# Fitting a nanobody to a bacterial globin domain

The starting design is a 119-residue nanobody (VHH) set against a globin domain-containing protein from Rhodobacterales.

Target: MTPDEIKALQMNFARIYPVKHSVAKSFYDKLFELAPGVRALFPDDMREQREKLADTLAFIVKNLDQPDKMELAVSSMARRHAGYGALPSHLPVVGEALIFALEDQSAGQMTPLEHDAWLKAYGRISDMMVDQLPKEG

Starting nanobody: QVQLAETGGGLVQPGGARTLSCAASESISNILFMGWYRQAPGKPRELVAEINNPGGTRYGDSLKGRFTISRDNAANTVNLQMNNLAPEDTALYYCNAFILREDDAGDYWGQGTQVTVSS

The two are predicted to dock like this:
């Protein structure tokens, strides 16, 4: 990612940070719309899951310029999620739900540069995760 | 930085039971994953049990369902119930926490508590 892309992503996140709980809700609502089959991996009460997602986004945004630190944390997280049923085929739909939620909560203020920066950031995270997840037959 | 304190180790007879407890210096509701690992002399550290924030659990393959992990939010502890203990369960048992927050990310470990199953 270029410095301009990192800055754009951080500027978008600064605007949505006060509503990050709403971003997390929008994400899960969209994820379960796009992929109803993954709903069974989650509890009925999503409040804690929404808080954890918001914390994860904040970590990613803060550490975009620290790839070794990000890779260590993301790989450890992915390895654990594999133990709870996460699969590589889930990653594209998670990305789609994430981009939707960020746009949904940006009040029409997300620029094309900000949008593309989030896609690149998610692509990097997805690449780090795929090696820790089980193969699908 | 979270600090973890294990209790409940000691000497136990074969076939016995024991509960390990891990107290955390911050609310366990703010921790993504907590769990127990063990290391016997000359062996690598291995997963015993893990509990995630929603309450999902996973176990090491070698344990064959004899061990149960649970969370006690009121006591702020994560507990490991070990049943039908055998000499091969002799190890140093470590509490682990995995945190991923804006300012705090990584694995944290306790000092370990020794469980010795007499032959």
């Amino acid at each position: 990612m270029t410095p301009d892309e990192i800055k754009a992503l951080q500027m978008n996140f600064a605007r949505i940070y006060p509503v990050k709980h709403s971003v997390a809700k929008s994400f899960y609502d969209k994820l379960f719309e796009l992929a109803p089959g993954v709903r069974a991996l989650f509890p009925d009460d999503m409040r804690e899951q929404r808080e954890k997602l918001a914390d994860t986004l904040a970590f990613i945004v803060k550490n975009l310029d620290q790839p070794d630190k990000m890779e260590l944390a993301v790989s450890s997280m992915a390895r654990r999620h594999a133990g709870y049923g996460a699969l590589p085929s889930h990653l594209p739909v998670v990305g789609e739900a994430l981009i939707f939620a960020l746009e949904d909560q940006s009040a029409g203020q997300m620029t094309p540069l900000e949008h593309d920066a989030w896609l690149k950031a998610y692509g990097r995270i997805s690449d780090m995760m795929v090696d820790q997840l089980p193969k699908e037959g | 930085q979270v600090q973890l304190a294990e209790t409940g180790g000691g000497l136990v007879q074969p076939g016995g039971a024991r509960t390990l407890s891990c107290a955390a210096s911050e609310s366990i509701s703010n921790i993504l994953f907590m769990g127990w690992y063990r290391q016997a002399p000359g062996k690598p550290r291995e997963l015993v049990a893990e509990i995630n924030n929603p309450g999902g659990t996973r176990y090491g393959d070698s344990l064959k369902g004899r061990f149960t992990i649970s969370r006690d939010n009121a006591a702020n502890t994560v507990n490991l119930q070990m049943n039908n203990l055998a000499p091969e369960d002799t190890a140093l048992y470590y509490c682990n926490a995995f945190i991923l927050r804006e300012d705090d990310a990584g694995d944290y470990w306790g000092q370990g508590t020794q469980v010795t199953v007499s032959s």

All structures and binding effects here are computed rather than measured. Numbering runs sequentially along each chain, without an antibody numbering scheme.

All three binder loops reach the largely helical site. CDR1 meets target K52 and, through F33, target R80, H81 and Y84. CDR2 lies against target P43, Q49 and Y84, while CDR3 stretches from target R80 across F59 to K62. Each step mutates the parent sequence, the best design so far.

## Around target R80 and Y84

Problem 1. What is the predicted net effect on binding of F33L, in CDR1?

Solution. A large loss, so the parent stays. Binder F33 rests against target R80, H81 and Y84, and with leucine no reliable pose emerges. A flat aromatic ring probably fits among these planar side chains better than a smaller, branched group.

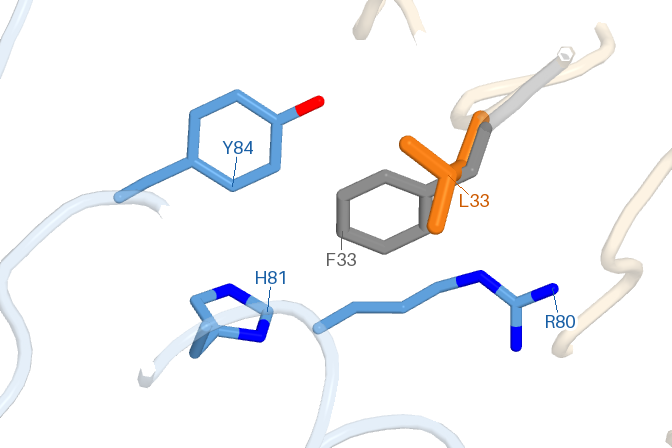
F33L overlaid on the parent's pose near target R80, H81 and Y84, with the old side chain gray, the new one orange and target residues blue. Each close-up shows one of several predicted models, with close polar atoms joined by dashes; a bond that most other predictions lack is treated as absent in the text.

Problem 2. Can G56R, in CDR2, be regarded as beneficial for engaging the target?

Solution. Yes, it is predicted to help, and it joins the parent sequence. Glycine only grazes target Y84. Arginine lies against target L41 and Y84 and hydrogen-bonds to the L41 backbone, so its reach and polar tip likely explain the gain.

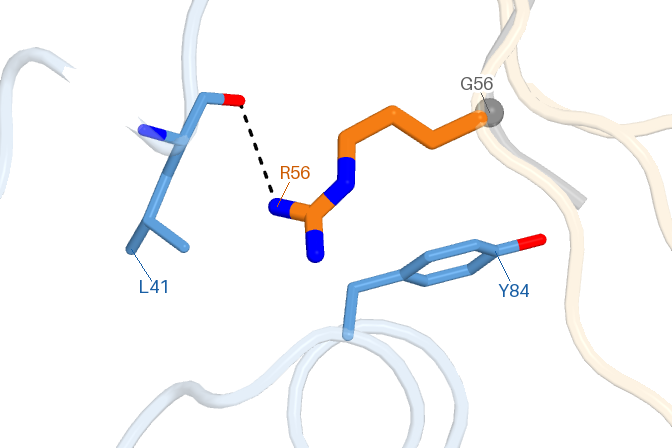
G56R beside target L41 and Y84.

## Along the target's K52 to F59 helix

Problem 3. Give a verdict on I31E in CDR1 with L100W in CDR3: tighter, looser or the same?

Solution. Looser, by prediction, and the parent is kept. Binder position 31 brushes target K52 with either residue. Tryptophan keeps leucine's contacts with target T56, F59 and M77 and adds A73 and V74, but binder E102 now sits near the like-charged target D55. Crowding or repulsion may outweigh the extra packing, though neither mutation is tested alone.

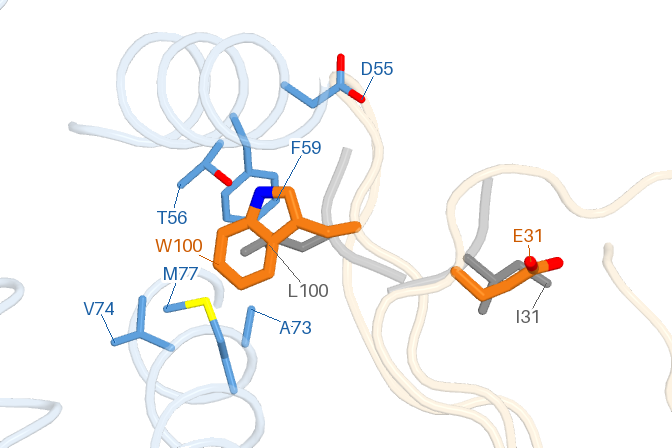
L100W and I31E, with target D55, T56, F59, A73, V74 and M77.

Problem 4. Would L32F, P54D, R101L and D107E, spread over all three loops, likely compromise the binder's hold?

Solution. Yes, severely in the prediction, and all are dropped. In the parent, binder L32 leans on target K52, P54 on target P43 and Q49, and R101 skims target D55 and F59. Binder D107 hydrogen-bonds to target S76 and forms a salt bridge with R80, bonds that a longer glutamate might misalign. The variant has no dependable pose, and no single cause can be assigned.

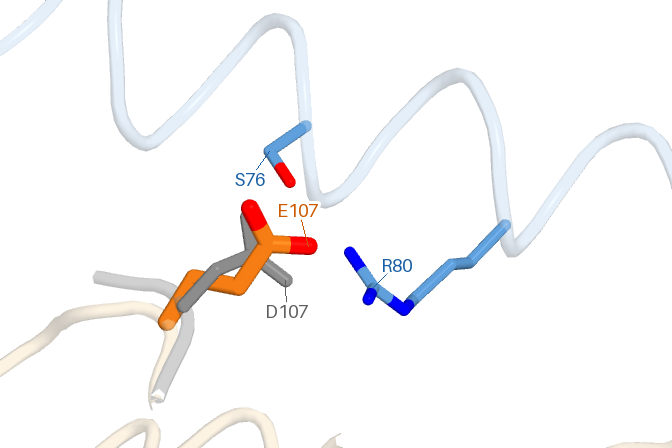
D107E overlaid on the parent's pose beside target S76 and R80.

Problem 5. Is the L32N variant, in CDR1, predicted to be the better binder?

Solution. Yes, and it becomes the parent. Leucine packs against target K52, whereas asparagine makes only glancing contact, so the contacts do not explain the gain. A polar side chain may simply suit the lysine's surroundings better.

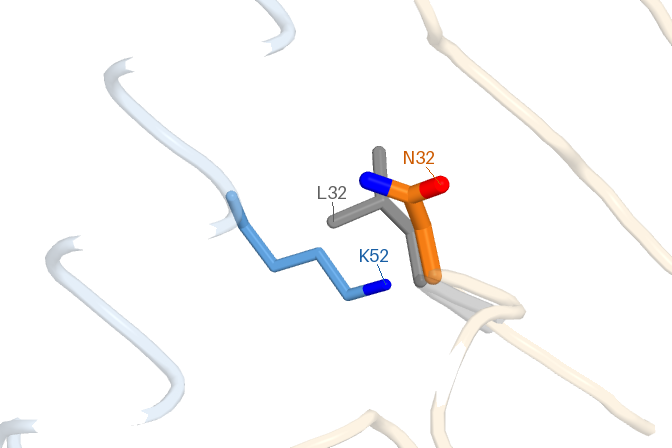
L32N beside target K52.

Problem 6. Do I28V and N30S, both in CDR1, give better affinity than the parent has?

Solution. Yes, predicted affinity improves, and both carry forward. Binder position 28 has no lasting target contact either way, and position 30 keeps its backbone hydrogen bond to target K52. Binder N53 loses a contact with target E48. None of this accounts for the improvement.

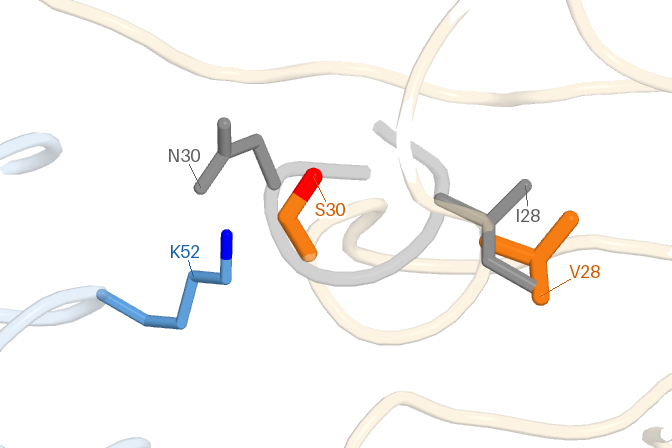
N30S and I28V, with target K52.

## CDR3 and its neighbors, from target F59 to R80

Problem 7. What is the predicted net effect of I51T in CDR2 with L100I, R101I and D107R in CDR3?

Solution. A large loss, with no credible pose, so the parent stands. In the parent, binder I51 grazes target Y84, L100 sits on target T56 and F59, and R101 lies near the like-charged target K52. D107R replaces the acid paired with target R80 with another positive charge, making it a plausible but unproven culprit.

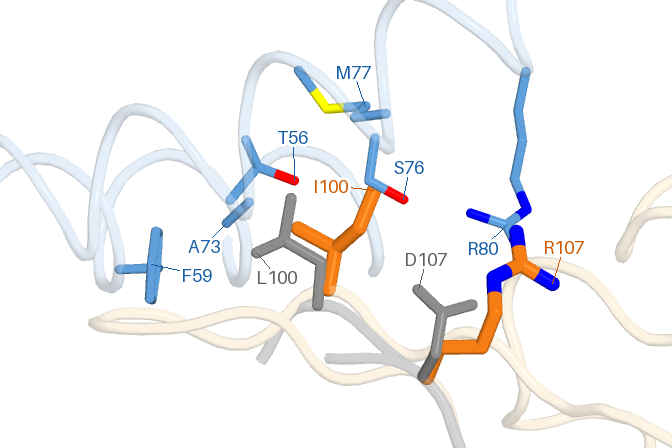
L100I and D107R overlaid on the parent's pose near target T56, F59, S76 and R80.

Problem 8. Can F98M, in CDR3, be regarded as beneficial?

Solution. No, it is predicted to be detrimental and is discarded. Both side chains touch target S76, M77 and R80. The same neighbors remain, but a rigid ring may cover them better than flexible methionine does.

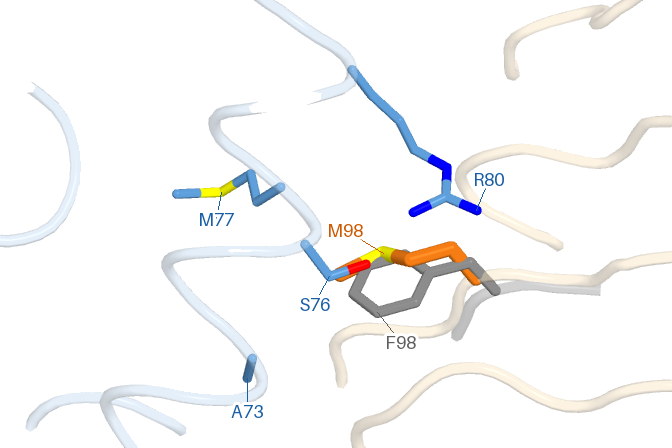
F98M among target A73, S76, M77 and R80.

Problem 9. Give a verdict on F33L in the current parent: tighter, looser or the same?

Solution. Much looser, as modelled, and F33 stays. Removing the ring from target R80, H81 and Y84 again leaves no reliable pose. The mutations adopted since step 1 do not compensate.

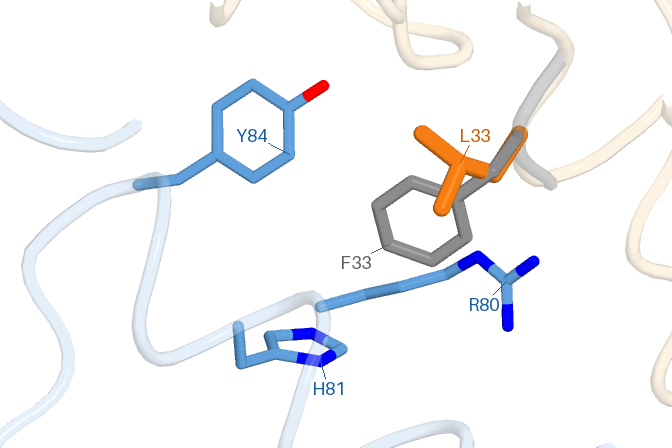
F33L overlaid on the parent's pose near target R80, H81 and Y84.

## Around target K52

Problem 10. Would M34I in CDR1 with I99N, L100I and R101T in CDR3 likely compromise the hold?

Solution. Unlikely; the hold is predicted to tighten, and all four enter the parent sequence. Binder position 34 remains out of steady contact. Position 99, previously unengaged, now hydrogen-bonds to target K52 as asparagine. I100 keeps the packing on target T56 and F59 and adds a backbone hydrogen bond to K52. T101, lightly touching target D55 and F59, removes a positive charge near that lysine.

Elsewhere, binder N53 gains a backbone hydrogen bond to target Q49, R56 regains packing on target L41, and P54 shifts from target P43 to F42, while binder E50 loses packing against target R80. A friendlier setting for K52 is a reasonable explanation, but the credit belongs to the whole set.

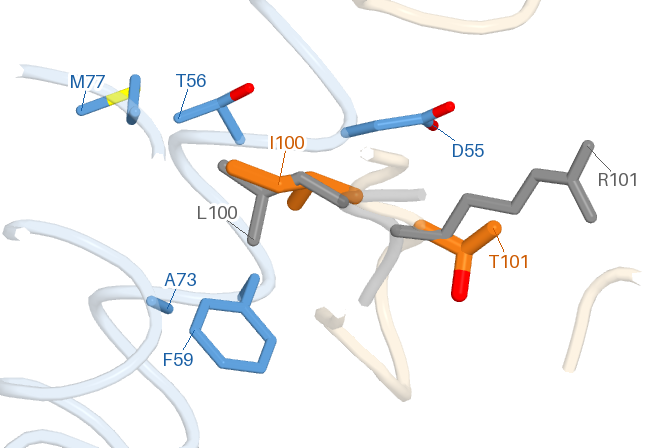
L100I and R101T near target D55, T56, F59, A73 and M77.

Problem 11. Is the N32D variant, in CDR1, predicted to be the better binder?

Solution. No, it is predicted to be comparable, so N32 remains. By now binder N32 both packs against and hydrogen-bonds to target K52. Aspartate keeps the packing and forms a salt bridge instead. The cost of shedding water from a charged group may cancel the added attraction.

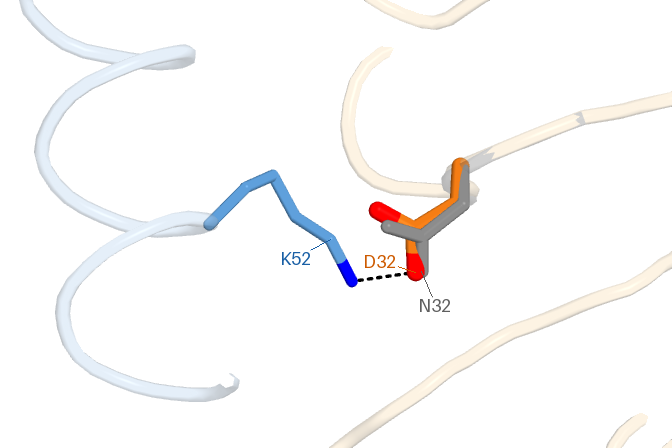
N32D beside target K52.

## The edges of the site

Problem 12. Do R56K in CDR2 and N96I, E102D and D107P in CDR3 give better affinity than the parent has?

Solution. No, predicted affinity is far poorer, and the parent is retained. No trustworthy pose is found. In the parent, binder R56 hydrogen-bonds to the backbone of target Y84, N96 and D107 engage target R80, and E102 bonds to target Y17, K20 and K62. Isoleucine and proline lack the polar groups that meet R80, and aspartate has less reach than glutamate. Any of the four could contribute.

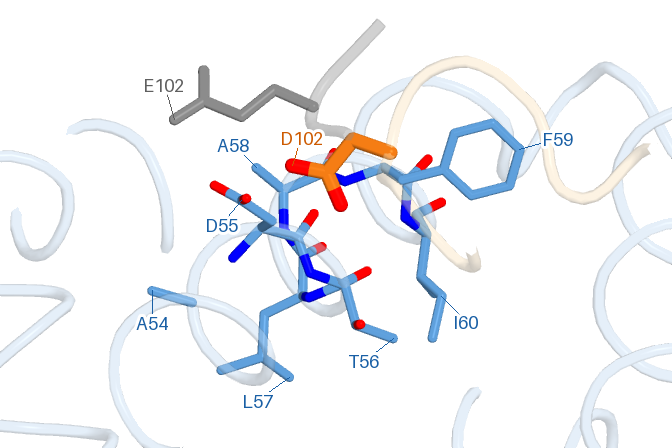
E102D overlaid on the parent's pose near target D55, A58 and F59.

Problem 13. What is the predicted net effect of P54F with R56G, both in CDR2?

Solution. A net loss, and neither is kept. Binder position 54 moves from target F42 to P43 while still touching Q49, and binder N53 loses its hydrogen bonds to Q49. Glycine gives up arginine's packing on target L41 and Y84 and its bond to the Y84 backbone. Undoing step 2 probably costs something, although P54F may share the blame.

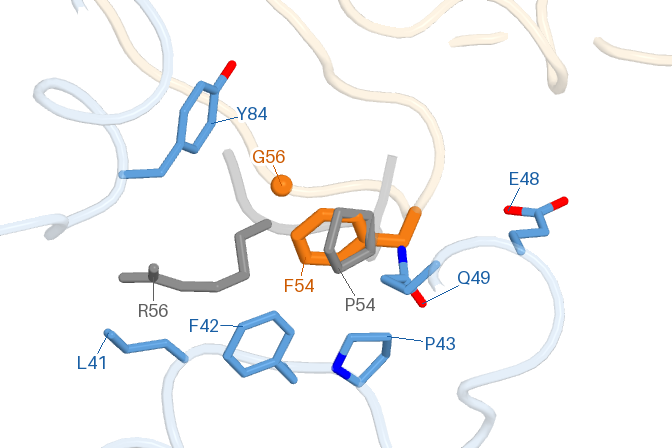
P54F and R56G near target L41, F42, P43, Q49 and Y84.

## Polar contacts across the three loops

Problem 14. Can D107F, in CDR3, be regarded as beneficial?

Solution. No, it is predicted to be strongly detrimental, leaving no dependable pose, and D107 stays. Phenylalanine can supply neither the hydrogen bond to target S76 nor the salt bridge to target R80. This lone mutation supports the suspicion that changing D107 also hurts in steps 4, 7 and 12.

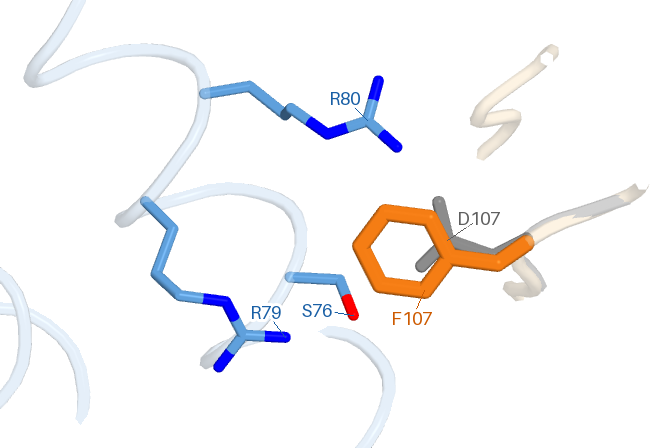
D107F overlaid on the parent's pose near target S76, R79 and R80.

Problem 15. Give a verdict on S30D in CDR1 with I100E in CDR3: tighter, looser or the same?

Solution. Far looser by prediction, and the parent is unchanged. The binder adopts a different pose, and both positions lose their backbone bonds to target K52. E100 leaves target T56 and F59, packing against V19 and H21 and hydrogen-bonding to H21 and S22. A charge probably suits the F59 surface poorly, but S30D may also contribute.

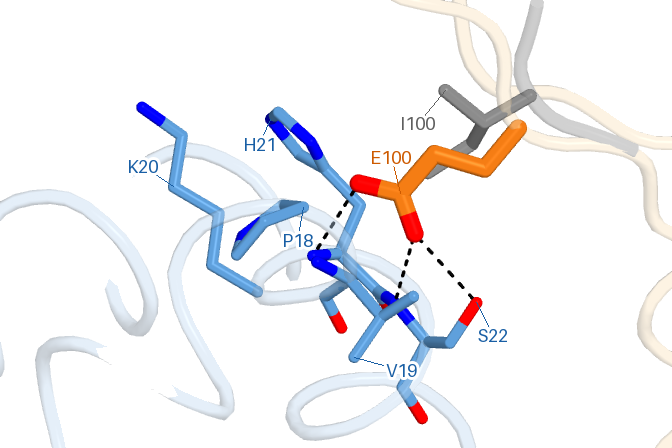
I100E, with the old binder overlaid on the new pose, near target V19, H21 and S22.

Problem 16. Would S30P, I51F, N53K and I100L, spread over all three loops, likely compromise the hold?

Solution. Yes, the predicted loss is large, with no credible pose, and none is adopted. Proline may distort the binder backbone that bonds to target K52, and lysine may disrupt the bonds from binder N53 to target Q49. Phenylalanine adds bulk at a position that only skims target Y84. Leucine at 100 is less suspect, since it sits on target T56 and F59 in earlier parents.

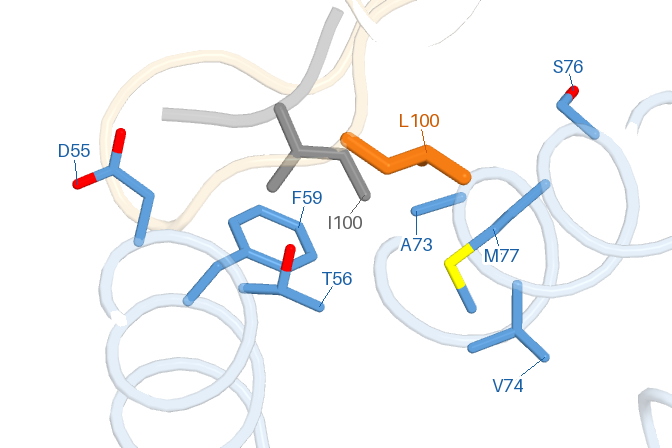
I100L overlaid on the parent's pose near target T56, F59 and M77.

Problem 17. Is the variant with E50K in CDR2 and D103I in CDR3 predicted to be the better binder?

Solution. No, it is predicted to be far worse and finds no reliable pose, so the parent stays. Binder E50 pairs with target R80 and hydrogen-bonds to Y84, while binder D103 pairs with target K62. Reversing one charge and erasing the other likely costs both salt bridges, though their shares cannot be separated.

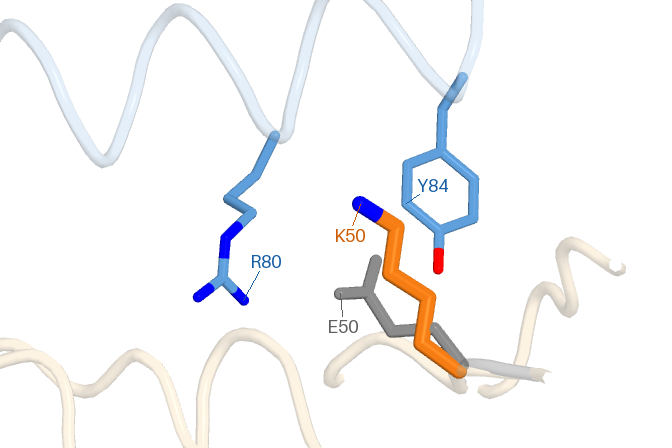
E50K overlaid on the parent's pose beside target R80 and Y84.

## The whole interface

The best design comes from step 10 and carries I28V, N30S, L32N, M34I, G56R, I99N, L100I and R101T. It has a confidently modelled interface and is predicted to bind far better than the start.

Final nanobody: QVQLAETGGGLVQPGGARTLSCAASESVSSINFIGWYRQAPGKPRELVAEINNPGRTRYGDSLKGRFTISRDNAANTVNLQMNNLAPEDTALYYCNAFNITEDDAGDYWGQGTQVTVSS

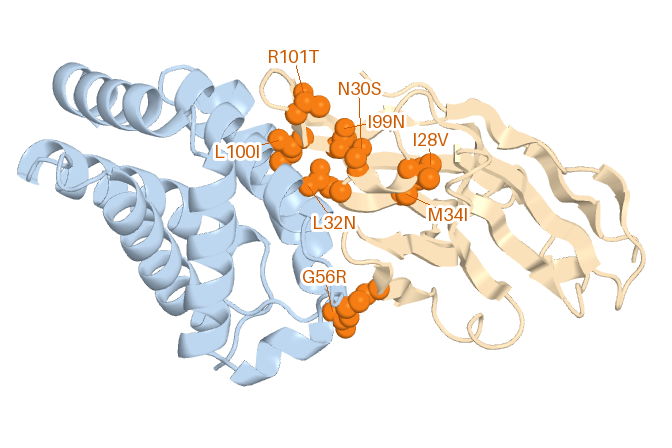
The final complex, with the target pale blue, the binder pale orange and side chains that differ from the start as orange spheres.

The predictions favor surrounding target R80 with aromatic rings at binder 33 and 98 and acids at 50 and 107. Single mutations support F33, F98 and D107, whereas E50 changes only in combination. They also favor arginine at binder 56, reaching target L41 and Y84.

Near target K52, the favored design has neutral polar residues at binder 30, 32, 99 and 101, and an acid at 32 brings no predicted gain. It places a medium aliphatic side chain at 100 on target T56 and F59, keeps N53 for target Q49, and keeps acids at 102 and 103 for target K20 and K62, although these choices rest on grouped mutations.

Above all, the predictions argue against removing the ring at 33 or the acid at 107. More tentatively, they disfavor positive charges facing target R80 and a bulky or charged residue at binder 100.